A phenylalanine on a helix of KhpA, a bacterial RNA-binding protein, lay among residues from the first two binding loops (CDR1 and CDR2) of a 118-residue nanobody. All structures and binding effects described here were computed and would need confirmation by experiment.

Target sequence: MQDLVEFLFRSLVTRPDEVRVEARQEGDVTTYRVTVHPDDVGRVIGRQGRIANAVRSVVGAAAHRQGRRVHVLIGSQESSFNEDAGRSQ

Starting binder sequence: EVQLVESGGGLVQPGRSLTLSCAASGFTAPTGIDGWYRQAPGKQRELVAAIGGPETYYADSVKGRFTISRDNAKNSIYLQMNSLRPEDTALYYCARFEFEDDDVVAVWGQGTQVTVSS

The two are predicted to dock like this:
């Protein structure tokens, strides 16, 4: 699962060497905290969060096949992580 | 605007190799992600391999046996499948995710059948 998350974000950004993925497991949920360069945050979220939602769908489908639940949090070193980045207000 | 057509499927014996090809038309995105998915009878579709620029991904079940590659000059994506097993029997789909203007467009091919049986 972490390999898939790293692949997706490294493929989406302009600075793949700045992508960091940290996994935290709490029960049956694995949370991936993904840090990207601040200039890439908009790119990985996309208009109205459409790119972030697509990523979460791919990761969620793969996790579901393994009987697992995952959360993907996107942020930068200068910003807080935001699980709801793809939701329309 | 992007159209994907798979080819190269067939019936092969276990242990043999097969190369799948995916011809893309309208390929324009320098940041596009391409992948091969498969769906066996009675199972959910799974991501097998993906390529995005220099990055590649493989499902654990195919690591060391399958290789994805992309030839941008020919607008083609390939899946080299070595040491095939009966468990690799599935309908294989090519898919492309194009990222333009901070939006995403997903395109799927029709699929090509791979059957591994003696």
């Amino acid at each position: 699962m972490q390999d898939l998350v790293e692949f997706l974000f490294r493929s989406l950004v302009t600075r793949p060497d700045e992508v960091r993925v940290e996994a935290r497991q709490e029960g049956d949920v694995t949370t991936y905290r993904v840090t990207v360069h601040p200039d890439d945050v908009g790119r990985v979220i996309g208009r109205q969060g459409r790119i972030a939602n697509a990523v979460r769908s791919v990761v969620g489908a793969a996790a579901h096949r393994q009987g697992r639940r995952v959360h993907v949090l996107i942020g930068s070193q200068e910003s807080s992580f935001n699980e709801d980045a793809g939701r329309s207000q | 605007e992007v159209q994907l057509v798979e080819s190269g499927g067939g019936l092969v014996q276990p242990g043999r190799s097969l190369t799948l090809s995916c011809a893309a038309s309208g390929f324009t995105a320098p940041t596009g992600i391409d992948g091969w998915y498969r769906q066996a009878p009675g199972k959910q579709r799974e991501l097998v391999a993906a390529i995005g620029g220099p990055e590649t991904y493989y499902a654990d079940s195919v690591k060391g046996r399958f290789t994805i590659s992309r030839d941008n000059a020919k607008n083609s994506i390939y899946l080299q499948m070595n040491s095939l097993r009966p468990e690799d029997t599935a309908l294989y789909y090519c898919a492309r995710f194009e990222f333009e203007d901070d939006d995403v467009v997903a395109v799927w091919g029709q699929g090509t059948q791979v059957t591994v049986s003696s």

This phenylalanine, target F7, contacted binder I33, A50, E55 and Y57 (numbering is sequential along each chain, not by an antibody scheme). Each variant was made from and compared with the baseline, the best design up to that point.

## Variant 1: E55V

E55V in CDR2 was predicted to be detrimental to binding. The glutamate had rested against target F7 and R10 and formed a salt bridge with the arginine, whereas the valine variant could not be placed reliably on the target. A short, branched side chain may have suited this surface poorly.

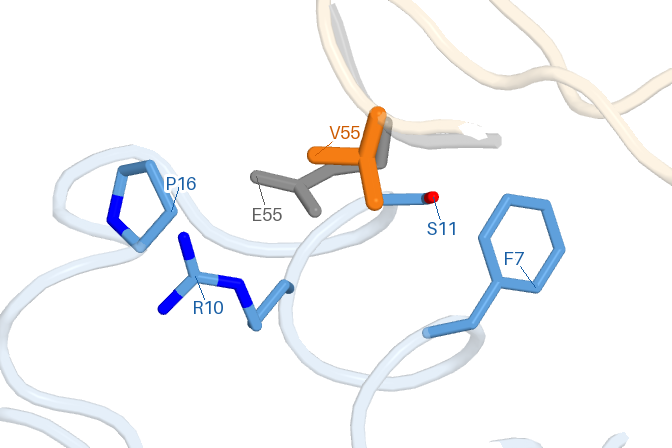
Binder E55V near target F7, R10, S11 and P16, with the old side chain gray, the new one orange and target residues blue. These views use one predicted model apiece and draw its polar contacts as dashes; a bond that most other predictions lack is treated as absent in the text.

## Variant 2: T31I and E55G

With T31I in CDR1 and E55G, modelled binding was comparable to the baseline, which stayed in place. Neither residue at binder position 31 made a steady contact. Glycine gave up the salt bridge and only grazed target F7, but neighbouring binder P54 gained contacts with target R10 and S11, possibly compensating. The salt bridge thus appeared dispensable.

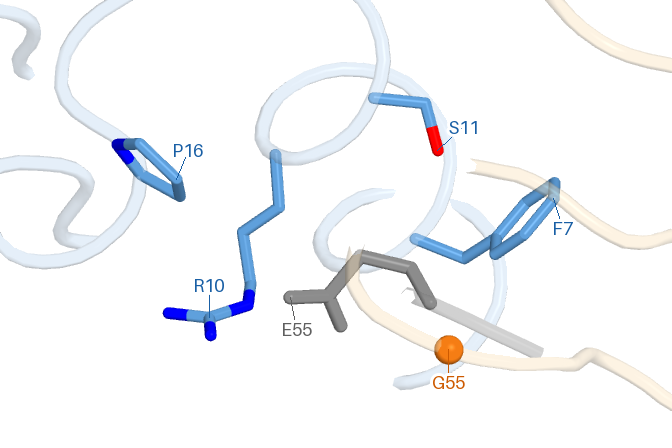
Binder E55G beside target F7, R10, S11 and P16.

## Variant 3: Y57V

Y57V in CDR2 pushed predicted binding downward. The tyrosine had lain against target D3, L4 and F7, and the variant had no dependable binding geometry. Valine was probably too small to cover the same stretch of helix.

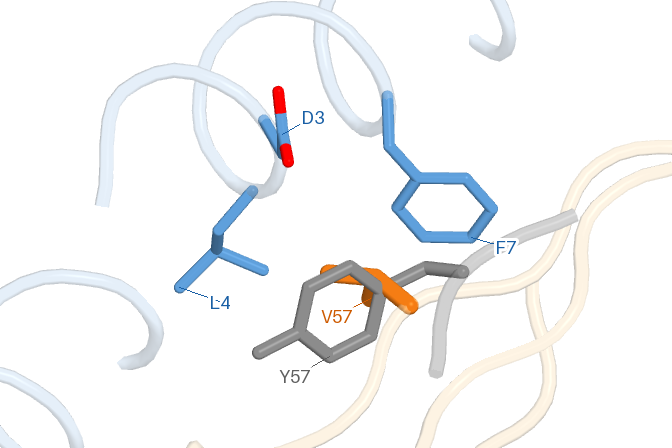
Binder Y57V beside target D3, L4 and F7.

## Variant 4: G52L and Y57L

Introducing G52L and Y57L into CDR2 lowered computed binding. Binder G52 had lightly brushed target F7 and S11, so leucine there may have crowded the helix, while Y57L removed an aromatic partner of target F7. No reliable complex emerged, and the two effects could not be separated.

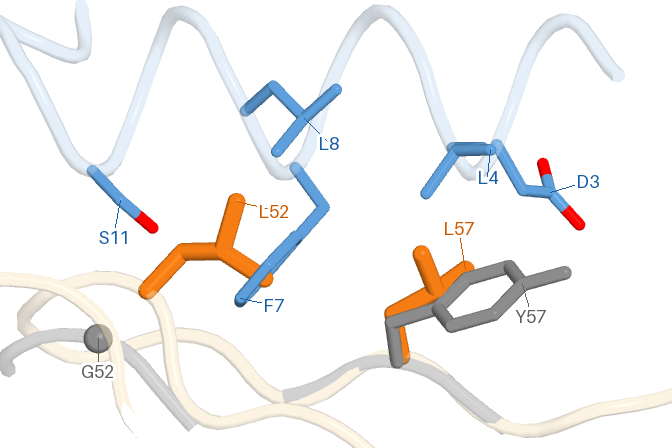
Binder Y57L and G52L, laid onto the earlier design's pose, with target D3, L4, F7, L8 and S11.

## Variant 5: E55H and F97M

The predicted effect of E55H with the CDR3 mutation F97M was strongly positive, and this variant became the baseline. Histidine lacked the salt bridge but kept contact with target F7 and R10 and also reached P16. Binder F97 had made no steady contact, whereas methionine met target V58, and binder V104 gained a contact with target I51. A flat ring and a flexible nonpolar chain plausibly fitted these surfaces better, although neither mutation could be credited alone.

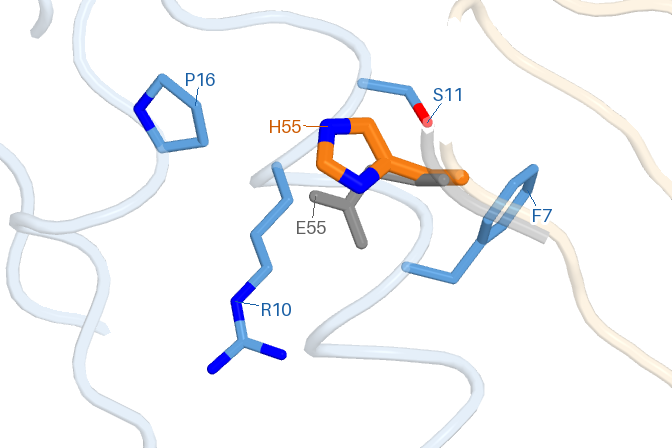
Binder E55H beside target F7, R10, S11 and P16.

## Variant 6: F99E

Predicted affinity for the F99E variant fell sharply. The CDR3 phenylalanine had sat against target L12 and I51, and with glutamate the binder's placement became uncertain. Burying a charge against these nonpolar side chains was probably costly.

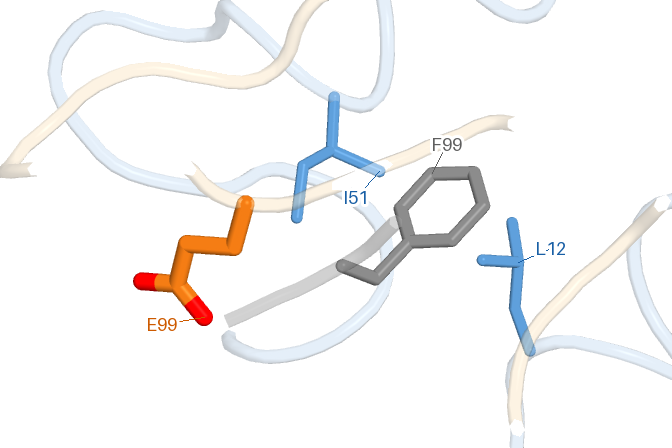
Binder F99E, laid onto the earlier design's pose, with target L12 and I51.

## Variant 7: D102G

D102G in CDR3 was predicted to benefit binding and was carried forward. The aspartate had both leaned on target R47 and formed a backbone-to-backbone hydrogen bond with it, while glycine kept only the bond. No new contact explained the gain, though glycine may have let the loop form that bond with less strain.

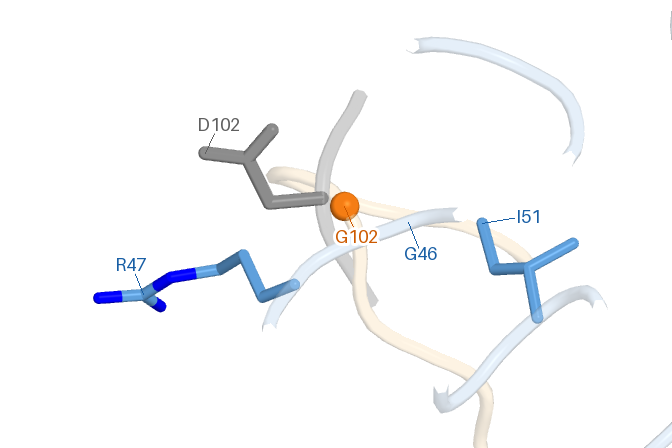
Binder D102G beside target G46, R47 and I51.

## Variant 8: I33T

When I33T was made in CDR1, modelled binding was far poorer. Isoleucine had contacted target F7 and S11, and the threonine variant found no well-defined position. The smaller, more polar side chain likely weakened the hydrophobic cluster around target F7.

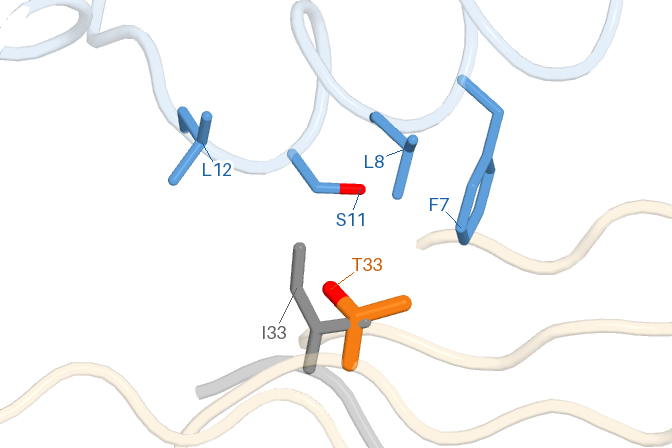
Binder I33T beside target F7, L8, S11 and L12.

## Variant 9: A106Q

A106Q in CDR3 moved predicted binding in neither direction and was not kept. Neither alanine nor glutamine engaged the target steadily. The contact between binder M97 and target V58 disappeared without evident cost.

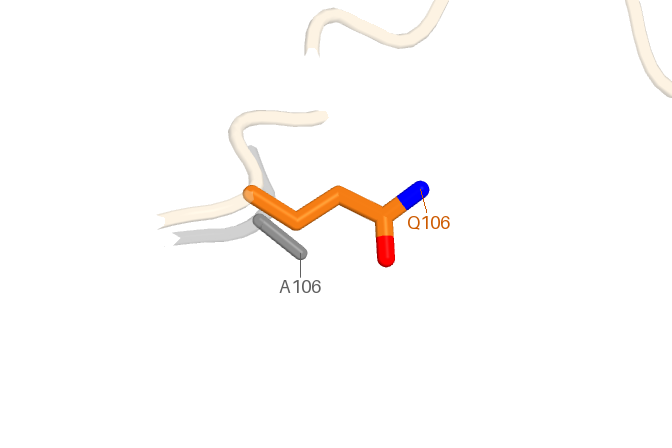
Binder A106Q, with no target residue close enough to be drawn.

## Variant 10: M97I

Introducing M97I reduced computed binding. Methionine had reached target V58, whereas isoleucine, like the original phenylalanine, made no lasting contact. A long, unbranched chain may have fitted best here, but because variant 9 lost the same contact harmlessly, that loss was an incomplete explanation.

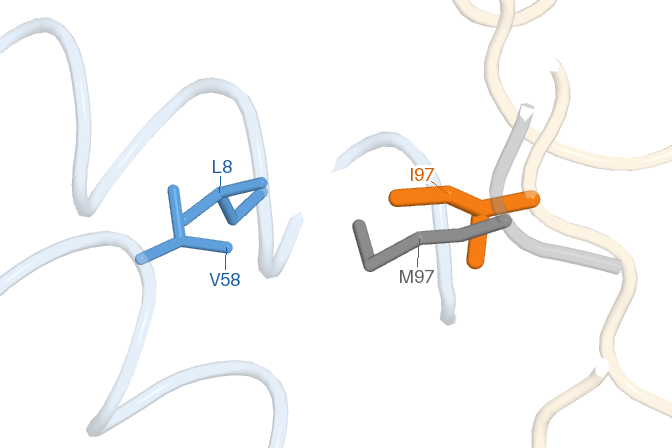
Binder M97I near target L8 and V58.

## Variant 11: H55F

The predicted effect of H55F was neutral, and the baseline kept histidine. Both rings contacted target F7, R10 and P16, but only histidine formed a hydrogen bond to the backbone of target R10. Ring packing therefore seemed to matter more than that bond.

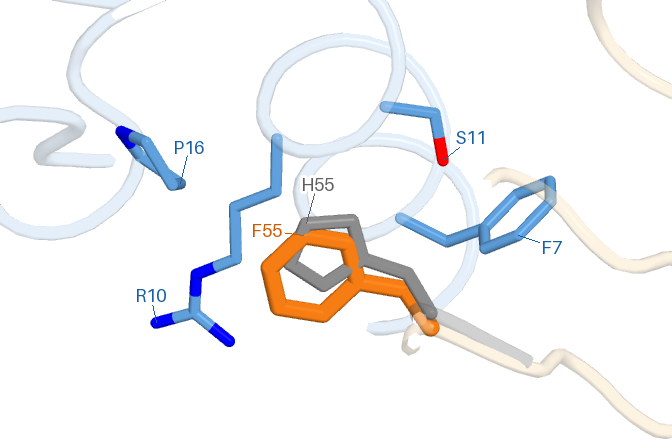
Binder H55F beside target F7, R10, S11 and P16.

## Variant 12: G32Y

Predicted affinity for the G32Y variant went up, making it the new baseline. This CDR1 position had no steady target contact before or after, but adjacent binder T31 gained a hydrogen bond to target R43. Replacing a flexible glycine may have acted indirectly by shaping the loop.

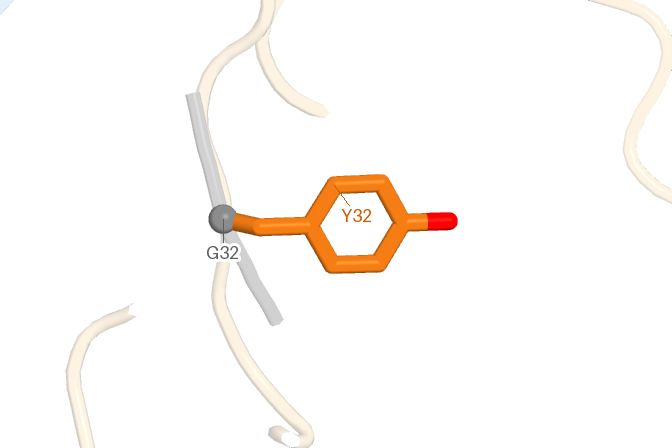
Binder G32Y, with no target residue near enough to be shown.

## Variant 13: Y57L

Y57L alone was predicted to be detrimental relative to the baseline. Leucine still touched target D3, L4 and F7, but binder I33 lost its contact with target L12, and binder framework residue Q44 lost a hydrogen bond to target H64. Taken with Y57V, this suggested that the broad tyrosine ring helped seat the whole binder in a way the smaller aliphatic chains did not.

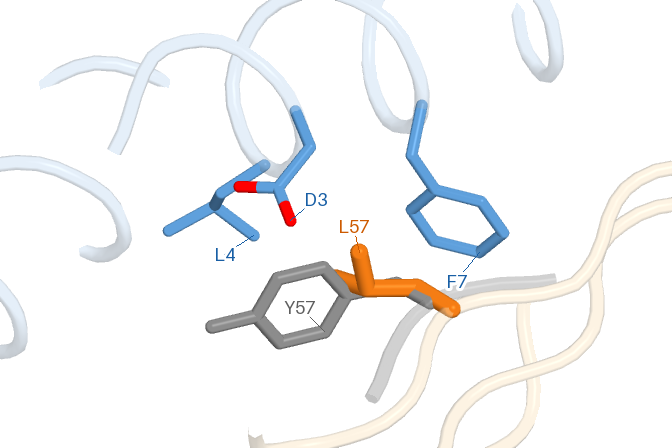
Binder Y57L beside target D3, L4 and F7.

## Variant 14: G52L and V104Y

With G52L and V104Y, modelled binding was far poorer. In the baseline, the backbone of binder G52 hydrogen-bonded to target S11, and V104 in CDR3 nestled against target I51 and A54. The variant could not be positioned with confidence. Added bulk at either site may have kept the surfaces apart, but neither mutation was tested alone.

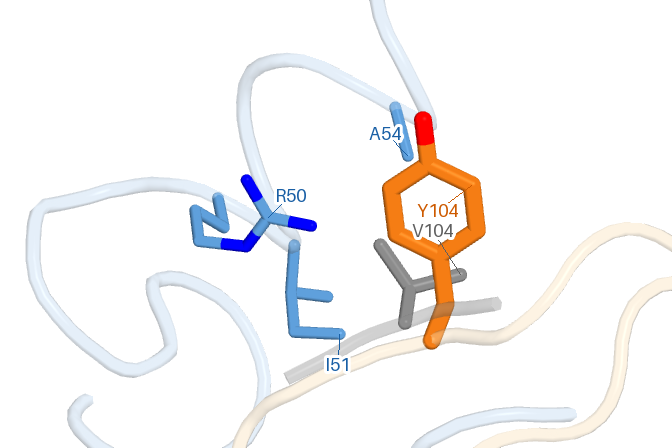
Binder V104Y beside target R50, I51 and A54.

## Variant 15: P54G and H55F

Together, P54G and H55F in CDR2 left predicted binding about where it was, and neither was retained. Binder position 54 had no steady contact as proline or glycine. Phenylalanine again preserved the contacts with target F7, R10 and P16 without the hydrogen bond, consistent with variant 11.

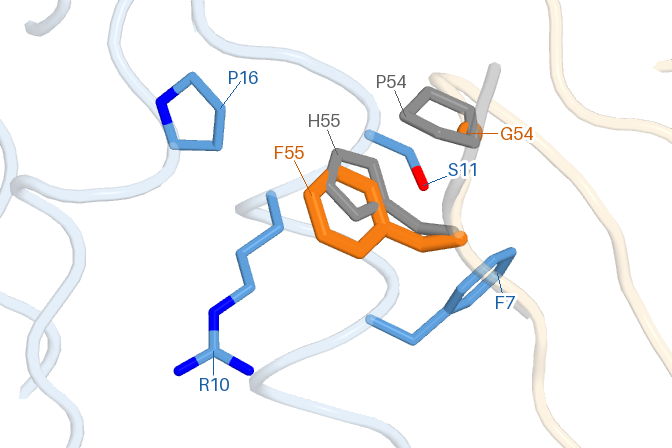
Binder H55F and P54G near target F7, R10, S11 and P16.

## Variant 16: G52K and D103G

Introducing G52K and the CDR3 mutation D103G greatly lowered computed binding. Lysine contacted target S11 and hydrogen-bonded to its backbone, while D103G reduced a salt bridge with target R50 to a glancing contact. Binder T31, I33 and Q44 lost their links to target R43, L12 and H64, respectively, and binder K43 came near the like-charged target R65. Bulk at position 52, the missing salt bridge or both may have shifted the binder.

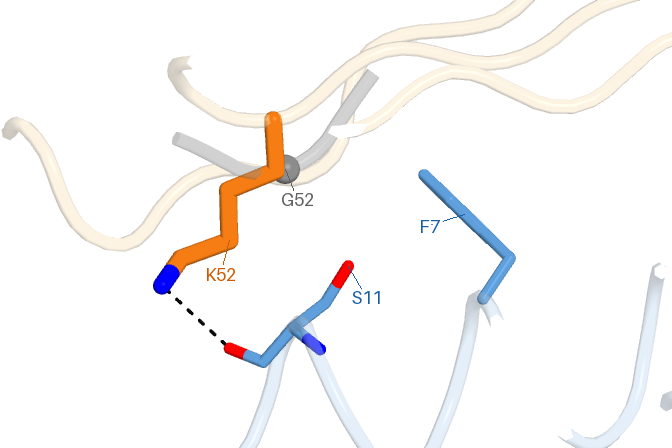
Binder G52K beside target F7 and S11.

## Final design and interface preferences

The best design was variant 12, which carried G32Y, E55H, F97M and D102G. It was predicted to bind far better than the starting design, and its interface was modelled with confidence.

Final binder sequence: EVQLVESGGGLVQPGRSLTLSCAASGFTAPTYIDGWYRQAPGKQRELVAAIGGPHTYYADSVKGRFTISRDNAKNSIYLQMNSLRPEDTALYYCARMEFEDGDVVAVWGQGTQVTVSS

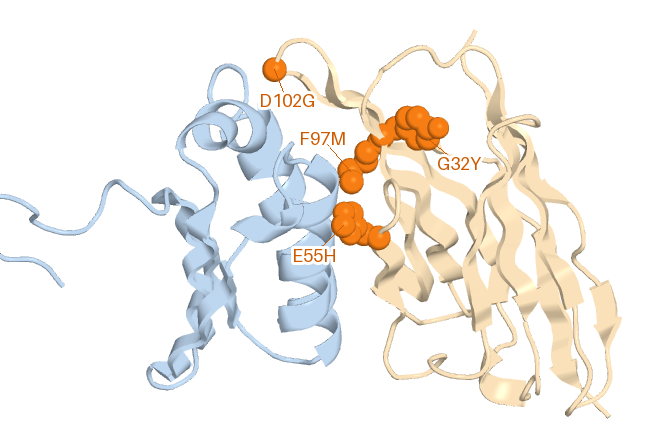
The final complex, with the target pale blue, the binder pale orange and side chains that differ from the start as orange spheres.

The predictions favored close, largely nonpolar coverage of the target's helices. Around target F7, this meant a hydrophobic isoleucine at binder position 33, tyrosine at 57 and a ring, either histidine or phenylalanine, at 55. In CDR3, it meant phenylalanine at 99 against target L12 and I51, and flexible methionine at 97 near target V58. Tyrosine at binder position 32 and glycine at 102 were also favored, perhaps through loop shape. Salt bridges joined binder D103, E46 and K63 to target R50, R65 and D3, respectively, though none was tested in isolation.

The predictions disfavored polar or charged replacements at binder positions 33 and 99, aliphatic side chains at 57, valine at 55 and isoleucine at 97. On the weaker evidence of paired mutations, they also favored keeping glycine at 52, a compact side chain at 104 and the negative charge at 103.